Substitutions in a nanobody designed against an acyl carrier protein

The starting design was a 116-residue nanobody modelled against a largely helical face of an acyl carrier protein from Bacteroidota. All structures and outcomes here were computed, and no affinity was measured.

Target sequence: MENKTNQRTLYKVLRKTGVRRDRIKLEASFTDDLNFDQVDWALFVFYLEGLFKIQLEDQEITELSLVNDTLEIVNKRTKVEFS

Starting design: EVQLVESGGGQVETGGSLRLSCQASGSSFSKYAMAWFRQRPGKEREFVATINAKGTSITYGSSVKGRFTISRDNAKSTVYLQMNSLKPEDTAVYYCYAFRNRAFSWGQGTQVTVSS

Predicted starting complex, target first:
Amino acid sequence: MENKTNQRTLYKVLRKTGVRRDRIKLEASFTDDLNFDQVDWALFVFYLEGLFKIQLEDQEITELSLVNDTLEIVNKRTKVEFS
Amino acid sequence: EVQLVESGGGQVETGGSLRLSCQASGSSFSKYAMAWFRQRPGKEREFVATINAKGTSITYGSSVKGRFTISRDNAKSTVYLQMNSLKPEDTAVYYCYAFRNRAFSWGQGTQVTVSS
């Protein structure tokens, strides 16, 4: 139960970015498995911040490698925001 | 770091055309992906069009495909949005967006108003 809503929202972010449903997995690499180019990254960051209502630091975005890395970040942010 | 200034907004009748410009300053423009987003009254900001640094990869939002054209002139550090066949639902603040190395910048926006 803990992160399933965030996972569903993250998968929606990926679909809005243009990733096919059958390629979306937590272990997928943005560059190696999903073939993100410059446009894909721009859209992904836009939809990620919009759907989660967060603002990521540039360093956090630069460090993203796997889809799961993103899920870890949003899980931390959404729990802190309920204070 | 790049600073963006939009221009070319204004009021136009349904069926008309406008061309928006976004002038970039600060960093090397030719290395940025550029995009246009818009925020219609009472709505969240939505994707309009994007173009990669080389100009070889372009994507449009479904509501503007076939009517709007994004282009860039790297020598002038400028991205354009040619808007044709305008409809009242295209009324929005249009924002320029630059993306490089997973960092981004927004312009302050330019108002487009399409009247009946």

Numbering is sequential along each chain and follows no antibody scheme. CDR1 and CDR2 sat by target Q38 and V39, while CDR3 stretched across target W41, A42 and V45 to E49, I61 and T62. The framework also took part: F37, R45 and W106 surrounded target F46, F47 rested on target L43, and E44 formed a salt bridge with target K53. This design was the first running best, and each variant was built from and compared with the running best of its time.

The first variant was F99L in CDR3. F99 had lain against target W41, A42 and V45, its backbone hydrogen-bonded to target Q38. Predicted affinity decreased, and the substitution was dropped. The complex could not be modelled reliably, but the smaller leucine may have been a poor stand-in for a flat ring on this hydrophobic patch.

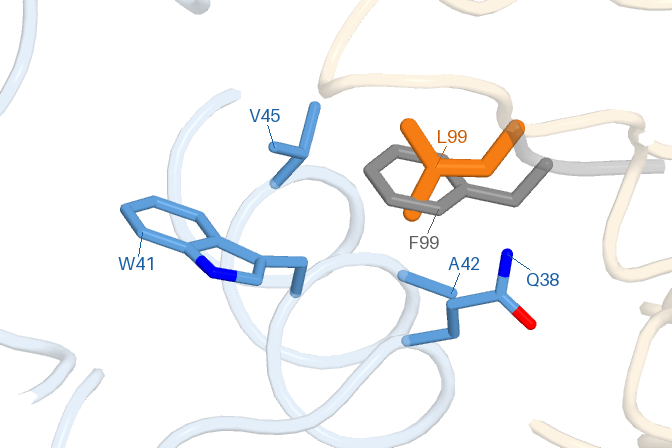
F99L by target Q38, W41, A42 and V45, with the old side chain gray, the new one orange and target residues blue. The close-ups each come from a single predicted structure, whose polar contacts are dashed; a bond that most other predictions lack is treated as absent in the text.

Next came Y32N in CDR1 with F104K in CDR3. Y32 had grazed target Q38, and F104 had covered target V45 and E49. The pair was predicted to be tolerated, without gain, and was not kept. N32 remained peripheral. K104 retained target V45, formed salt bridges with target E49 and D58, and hydrogen-bonded to the target L56 backbone. These bonds may only have offset losing the ring and partly desolvating the charges.

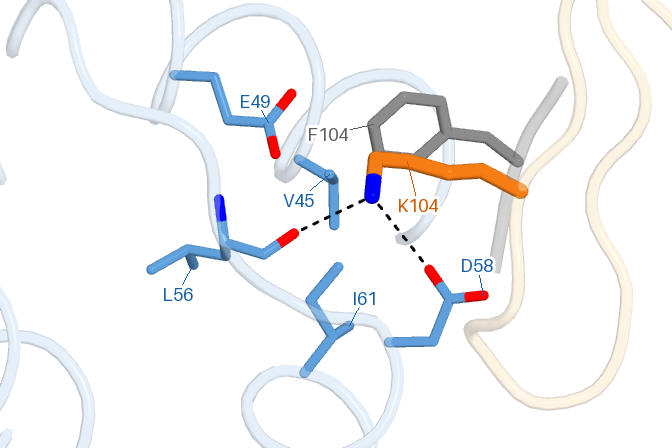
F104K with target V45, E49, L56, D58 and I61.

F99L was then combined with R102K, also in CDR3. Beside the patch under F99, R102 had lain along target W41, I61 and T62 and hydrogen-bonded to the backbone of target T62 and L64. The combination was predicted to be damaging and was discarded. No dependable placement emerged, and since F99L alone had done likewise, the lysine's effect was unclear.

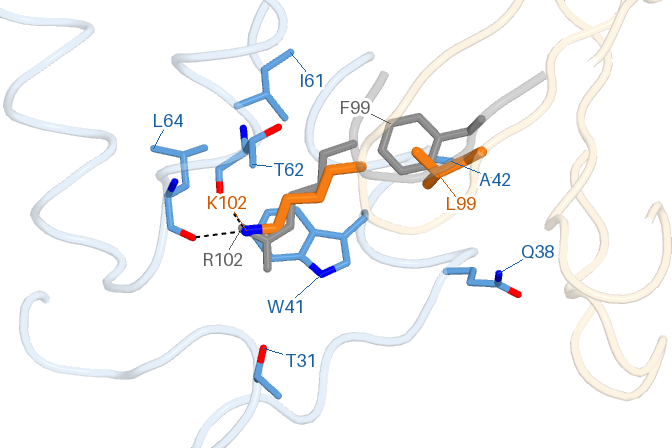
R102K and F99L among target Q38, W41, A42, I61, T62 and L64.

A33L in CDR1 came with S57R in CDR2. A33 had touched target Q38, while S57 had scarcely reached target D37 and V39. Predicted affinity increased, and this became the running best. L33 spread over target Q38, V39 and A42. R57 lay against target D37 and V39 and formed salt bridges with target D37 and D40. Fuller hydrophobic contact, charge pairing or both could have been responsible.

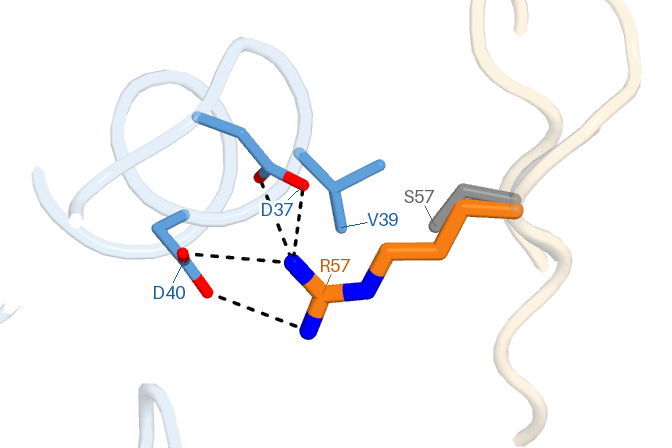
S57R with target D37, V39 and D40.

The single substitution F104Y added a hydroxyl to the ring lying over target V45 and E49. It was predicted to be advantageous and was carried forward. Y104 kept both contacts and gained a hydrogen bond to target E49. Unlike lysine, tyrosine engaged the carboxylate while preserving the aromatic surface, which probably explained the gain.

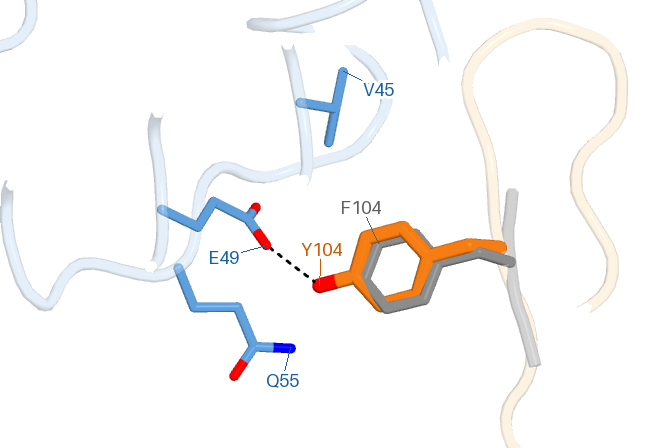
F104Y with target V45, E49 and Q55.

K31L in CDR1 was joined by N101R and A103G in CDR3. K31 had bonded to target Q38 through its backbone, while N101 and A103 had only brushed target T62 and D58, respectively. Predicted affinity increased, and all three entered the running best. L31 and G103 behaved like their predecessors. R101 settled against target W41 and I61, taking over from binder R102, and hydrogen-bonded to the backbone of target I61, T62 and L64. Y104 also reached target I61. Arginine is well suited to bonding backbone carbonyls, making R101 a plausible contributor, though it was not tested alone.

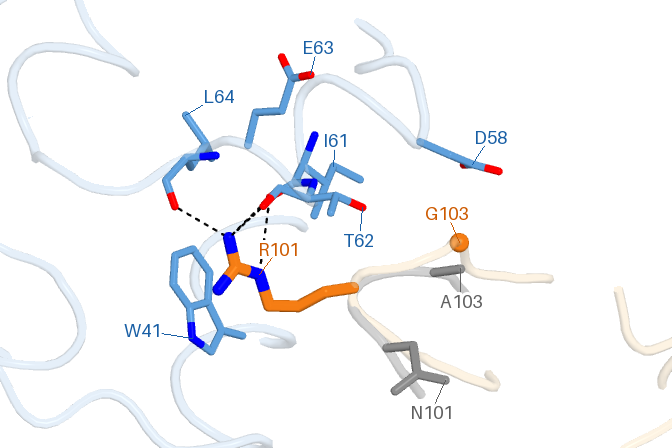
N101R and A103G with target W41, D58, I61, T62 and L64.

The following variant combined T50I in CDR2 with R101A and G103Y. T50 had skimmed target V39 and L43, R101 had held target W41 and the backbone around T62, and G103 had grazed target D58. A decrease in predicted affinity left the running best unchanged. I50 and Y103 made firmer contact with their neighbours, but A101 lost the arginine's bonds and Y104 left target I61. R102 moved back onto target W41 and I61, apparently without making up the loss.

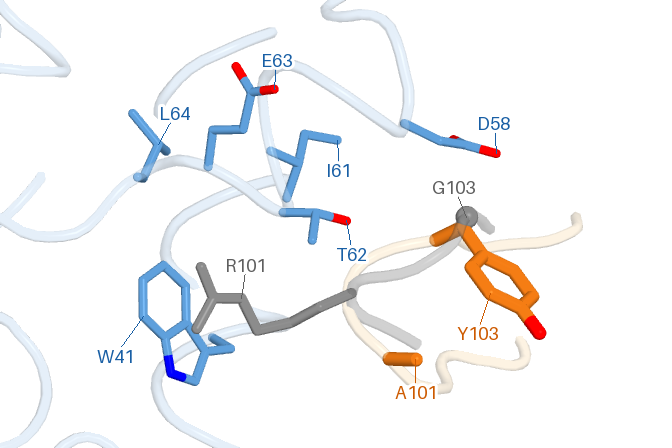
R101A and G103Y with target W41, D58, I61, T62 and L64.

R57I and R101I replaced the arginine paired with target D37 and D40 and the one bonded to the backbone of target I61, T62 and L64. This was predicted to be severely damaging and was set aside. The nanobody's position became uncertain. Isoleucine's side chain can form neither salt bridges nor hydrogen bonds, so both polar attachments were presumably lost.

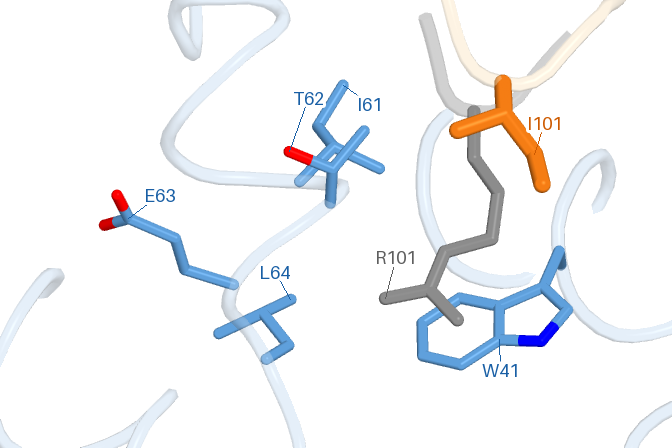
R101I with target W41, I61, T62, E63 and L64.

R57Y with F99L altered the residues facing target D37 and D40 and the hydrophobic patch around target A42. Predicted affinity decreased sharply, and neither was kept. There was no trustworthy model to inspect, but removing the positive charge may have compounded the cost seen earlier for leucine.

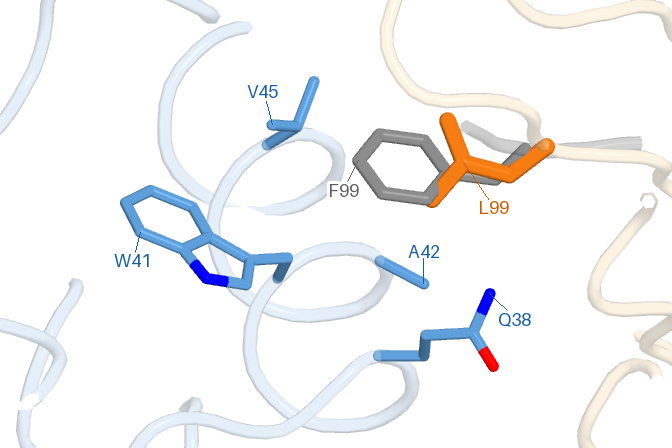
F99L with target Q38, W41, A42 and V45.

F99Y was paired with R102L. F99 had covered target W41, A42 and V45, whereas R102 by now only skirted target D58 and T62. The pair was predicted to be strongly damaging and was dropped. Both new residues kept those contacts, but R45 lost target F46, Y104 lost target I61, and the R101 backbone lost a bond to target T62. The added hydroxyl may have shifted the nanobody, or losing a positive charge near an acidic surface may have mattered.

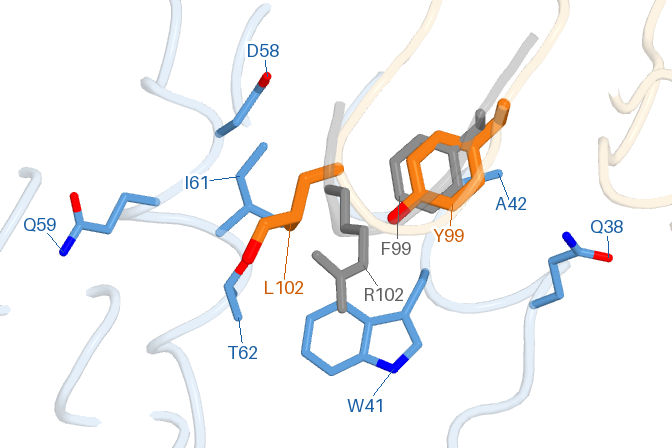
F99Y and R102L with target W41, A42, D58, I61 and T62.

L33Y was tried with N52L in CDR2. L33 had nestled among target Q38, V39 and A42, and N52 had lightly touched the first two. A large decrease in predicted affinity ruled the variant out. It could not be placed with confidence. Tyrosine was perhaps too bulky for position 33, although N52L could also have contributed.

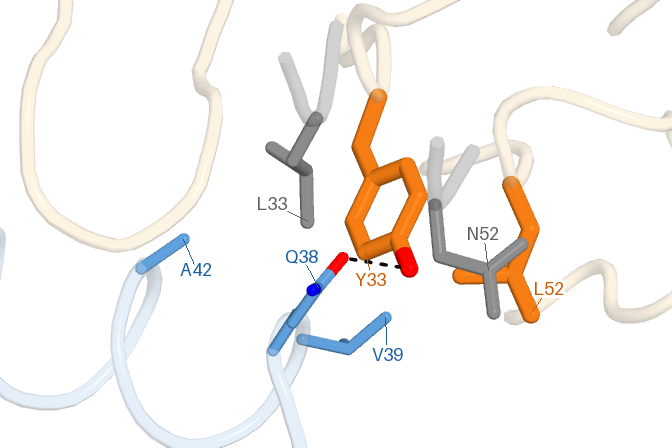
L33Y and N52L with target Q38, V39 and A42.

A53S in CDR2 accompanied R101P. The A53 backbone had bonded to target Q38, and R101 had engaged target W41, I61, T62 and L64. Predicted affinity decreased, so the running best stood. S53 added a hydrogen bond to target Q38, which N52 now contacted too, but P101 made only faint contacts. Proline lacks both arginine's reach and a backbone NH, and the lost bonds probably outweighed any gain.

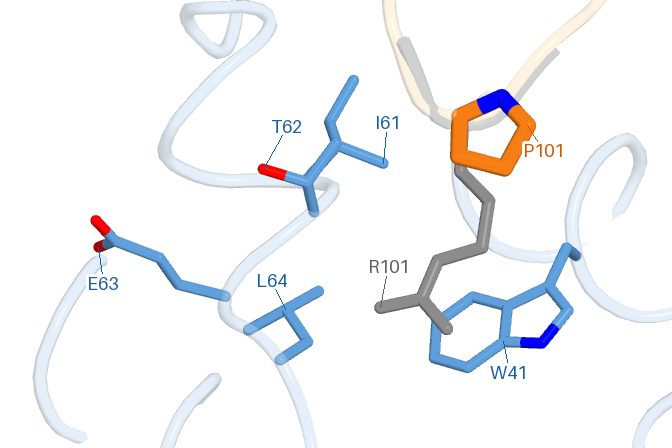
R101P with target W41, I61, T62, E63 and L64.

L31Q and R102S followed. L31 had met target Q38 through its backbone, and R102 had hovered near target D58 and T62. Predicted affinity was essentially unchanged, and the pair was not adopted. The contacts stayed the same, suggesting that neither side chain contributed much at this stage.

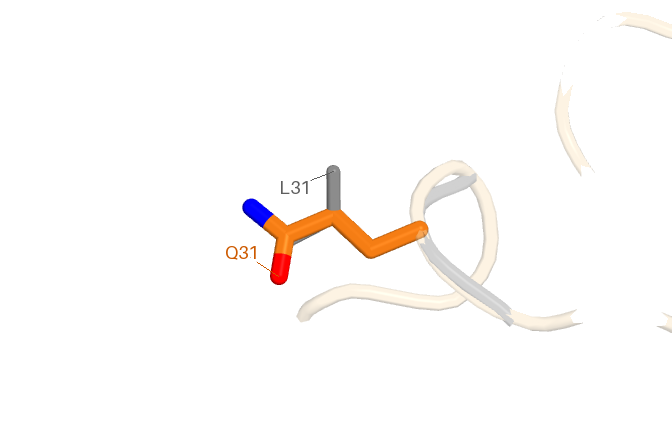
L31Q, with no target residue near enough to be drawn.

A53S was next combined with R100S in CDR3. A53 had offered target Q38 only its backbone, and R100 had made no lasting contact with the target. The variant was predicted to be advantageous and became the running best. S53 again added a hydrogen bond to target Q38. S100 merely brushed target I61, but F99 now reached that residue, and R101 gained a backbone-to-backbone bond with target T62. The serine hydroxyl at 53, a better-seated CDR3 or both may have helped.

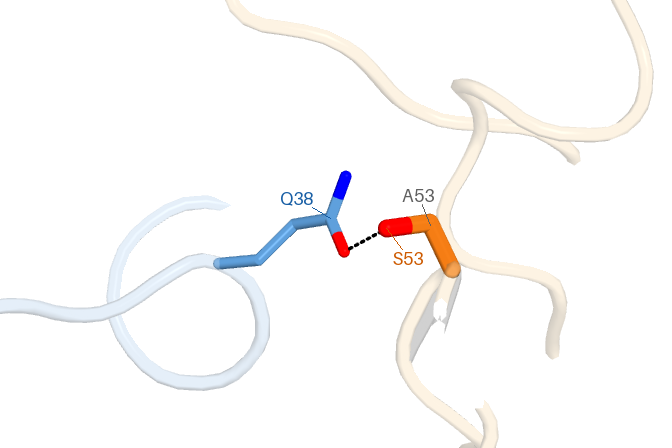
A53S with target Q38.

R57Y was then made with the reversion S100R. R57 had bridged target D37 and D40 while touching target V39, and S100 had grazed target I61. Predicted affinity decreased steeply, and the variant was discarded. Y57 kept only target V39, and R100 found no steady partner. R101 gained contact with target I61 and T62 but lost bonds from its own backbone, and F99 left target I61. Missing salt bridges and a shifted CDR3 were both plausible causes.

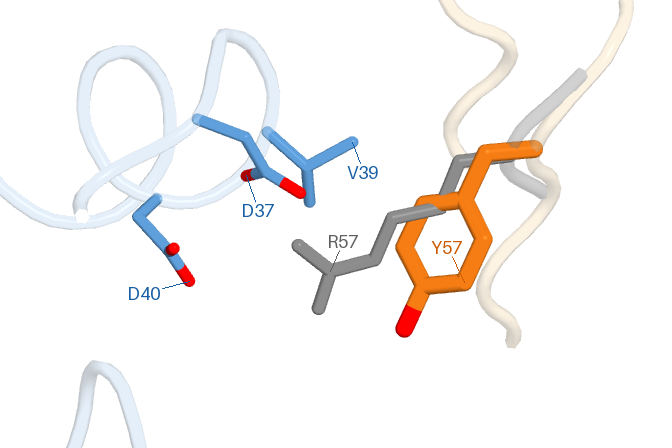
R57Y with target D37, V39 and D40.

Another variant joined R101P to Y104F. R101 had held target W41 and the backbone around T62, while Y104 had covered target V45, E49 and I61 and bonded to the glutamate. Together they were predicted to be highly damaging and were not kept. P101 made none of the arginine's bonds, F104 lost target V45 and the bond to target E49, and F99 slipped from target I61. Earlier results at both positions suggested that each substitution carried a cost.

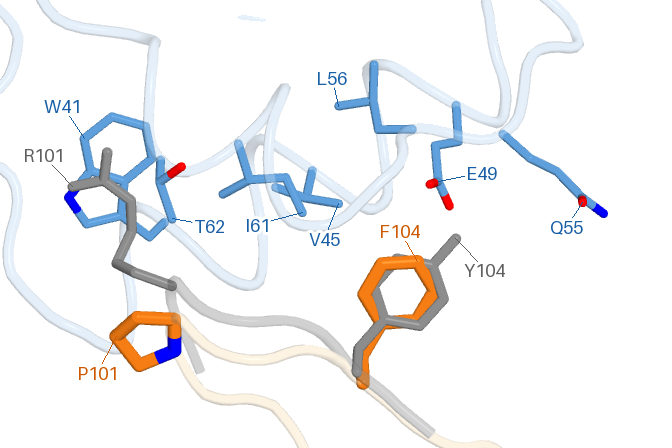
R101P and Y104F with target W41, V45, E49, I61 and T62.

L31I and G103L changed a residue whose backbone bonded to target Q38 and one at the fringe of target D58. Predicted affinity decreased greatly, leaving the running best in place. The new residues' own contacts were unchanged and did not explain this. Elsewhere, F99 lost target I61 and the R101 backbone let go of target T62, so leucine at 103 may have disturbed a loop shape that glycine allowed.

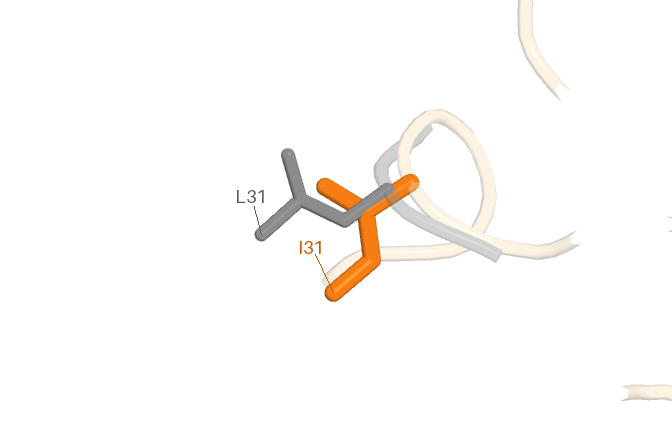
L31I, with no target residue close enough to appear.

L31D came with the reversion L33A. L31 had bonded to target Q38 by its backbone, and L33 had spanned target Q38, V39 and A42. The pair was predicted to be tolerated but did not displace the running best. D31 kept the backbone bond, A33 touched only target Q38, and T50 moved against target V39. Leucine at 33 thus looked dispensable, hinting that S57R had supplied more of their earlier joint gain.

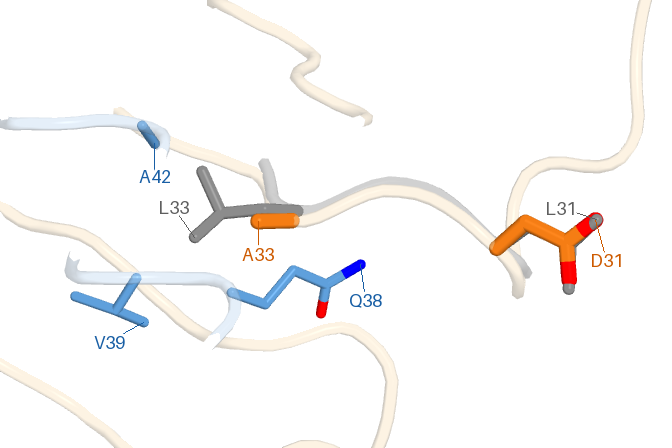
L33A and L31D with target Q38, V39 and A42.

F99I replaced the ring resting on target W41, A42, V45 and I61. The substitution was predicted to be severely damaging and was dropped. I99 retained target A42 and V45 but reached neither W41 nor I61, and R101 lost its backbone-to-backbone bond with target T62. The short, branched side chain apparently could not span the patch.

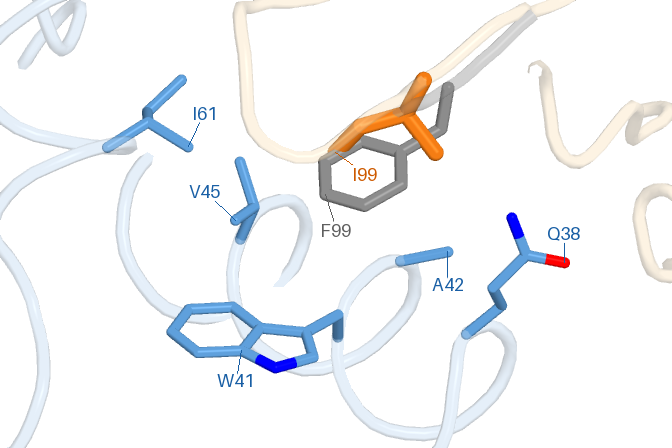
F99I with target Q38, W41, A42, V45 and I61.

The best design overall carried K31L, A33L, A53S, S57R, R100S, N101R, A103G and F104Y. Its interface was modelled with confidence, and its predicted affinity was far above that of the starting design.

Final design: EVQLVESGGGQVETGGSLRLSCQASGSSFSLYLMAWFRQRPGKEREFVATINSKGTRITYGSSVKGRFTISRDNAKSTVYLQMNSLKPEDTAVYYCYAFSRRGYSWGQGTQVTVSS

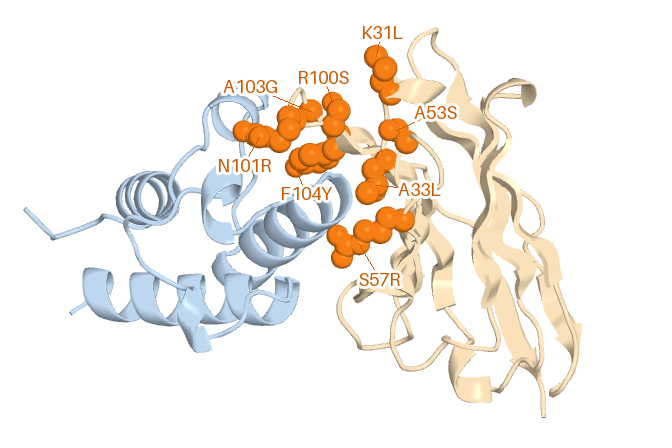
The whole final complex, with the target pale blue, the binder pale orange and side chains that differ from the start as orange spheres.

Against this target, the predictions favored a hydrophobic centre bordered by well-placed polar contacts. Binder position 99 preferred phenylalanine, spanning target W41, A42, V45 and I61. Arginine was favored at 57, pairing with target D37 and D40, and at 101, lying on target W41 and bonding to the backbone around T62. Tyrosine at 104 combined ring contact with a hydrogen bond to target E49. Small residues at 53, 100 and 103 belonged to the favored combinations, though none was tested alone. The framework contacts with target L43, F46 and K53 were present at both start and finish, but those binder residues were never varied.

The predictions left some freedom at binder positions 31 and 33, and allowed serine at 102 once R101 was present. They argued against leucine or isoleucine at 99 and, from combined substitutions only, against removing R57 or R101, placing tyrosine at 33 or 99, or putting a bulky residue at 103. Extra contacts at the rim were not predicted to compensate for losing CDR3's hydrogen bonds to the target backbone.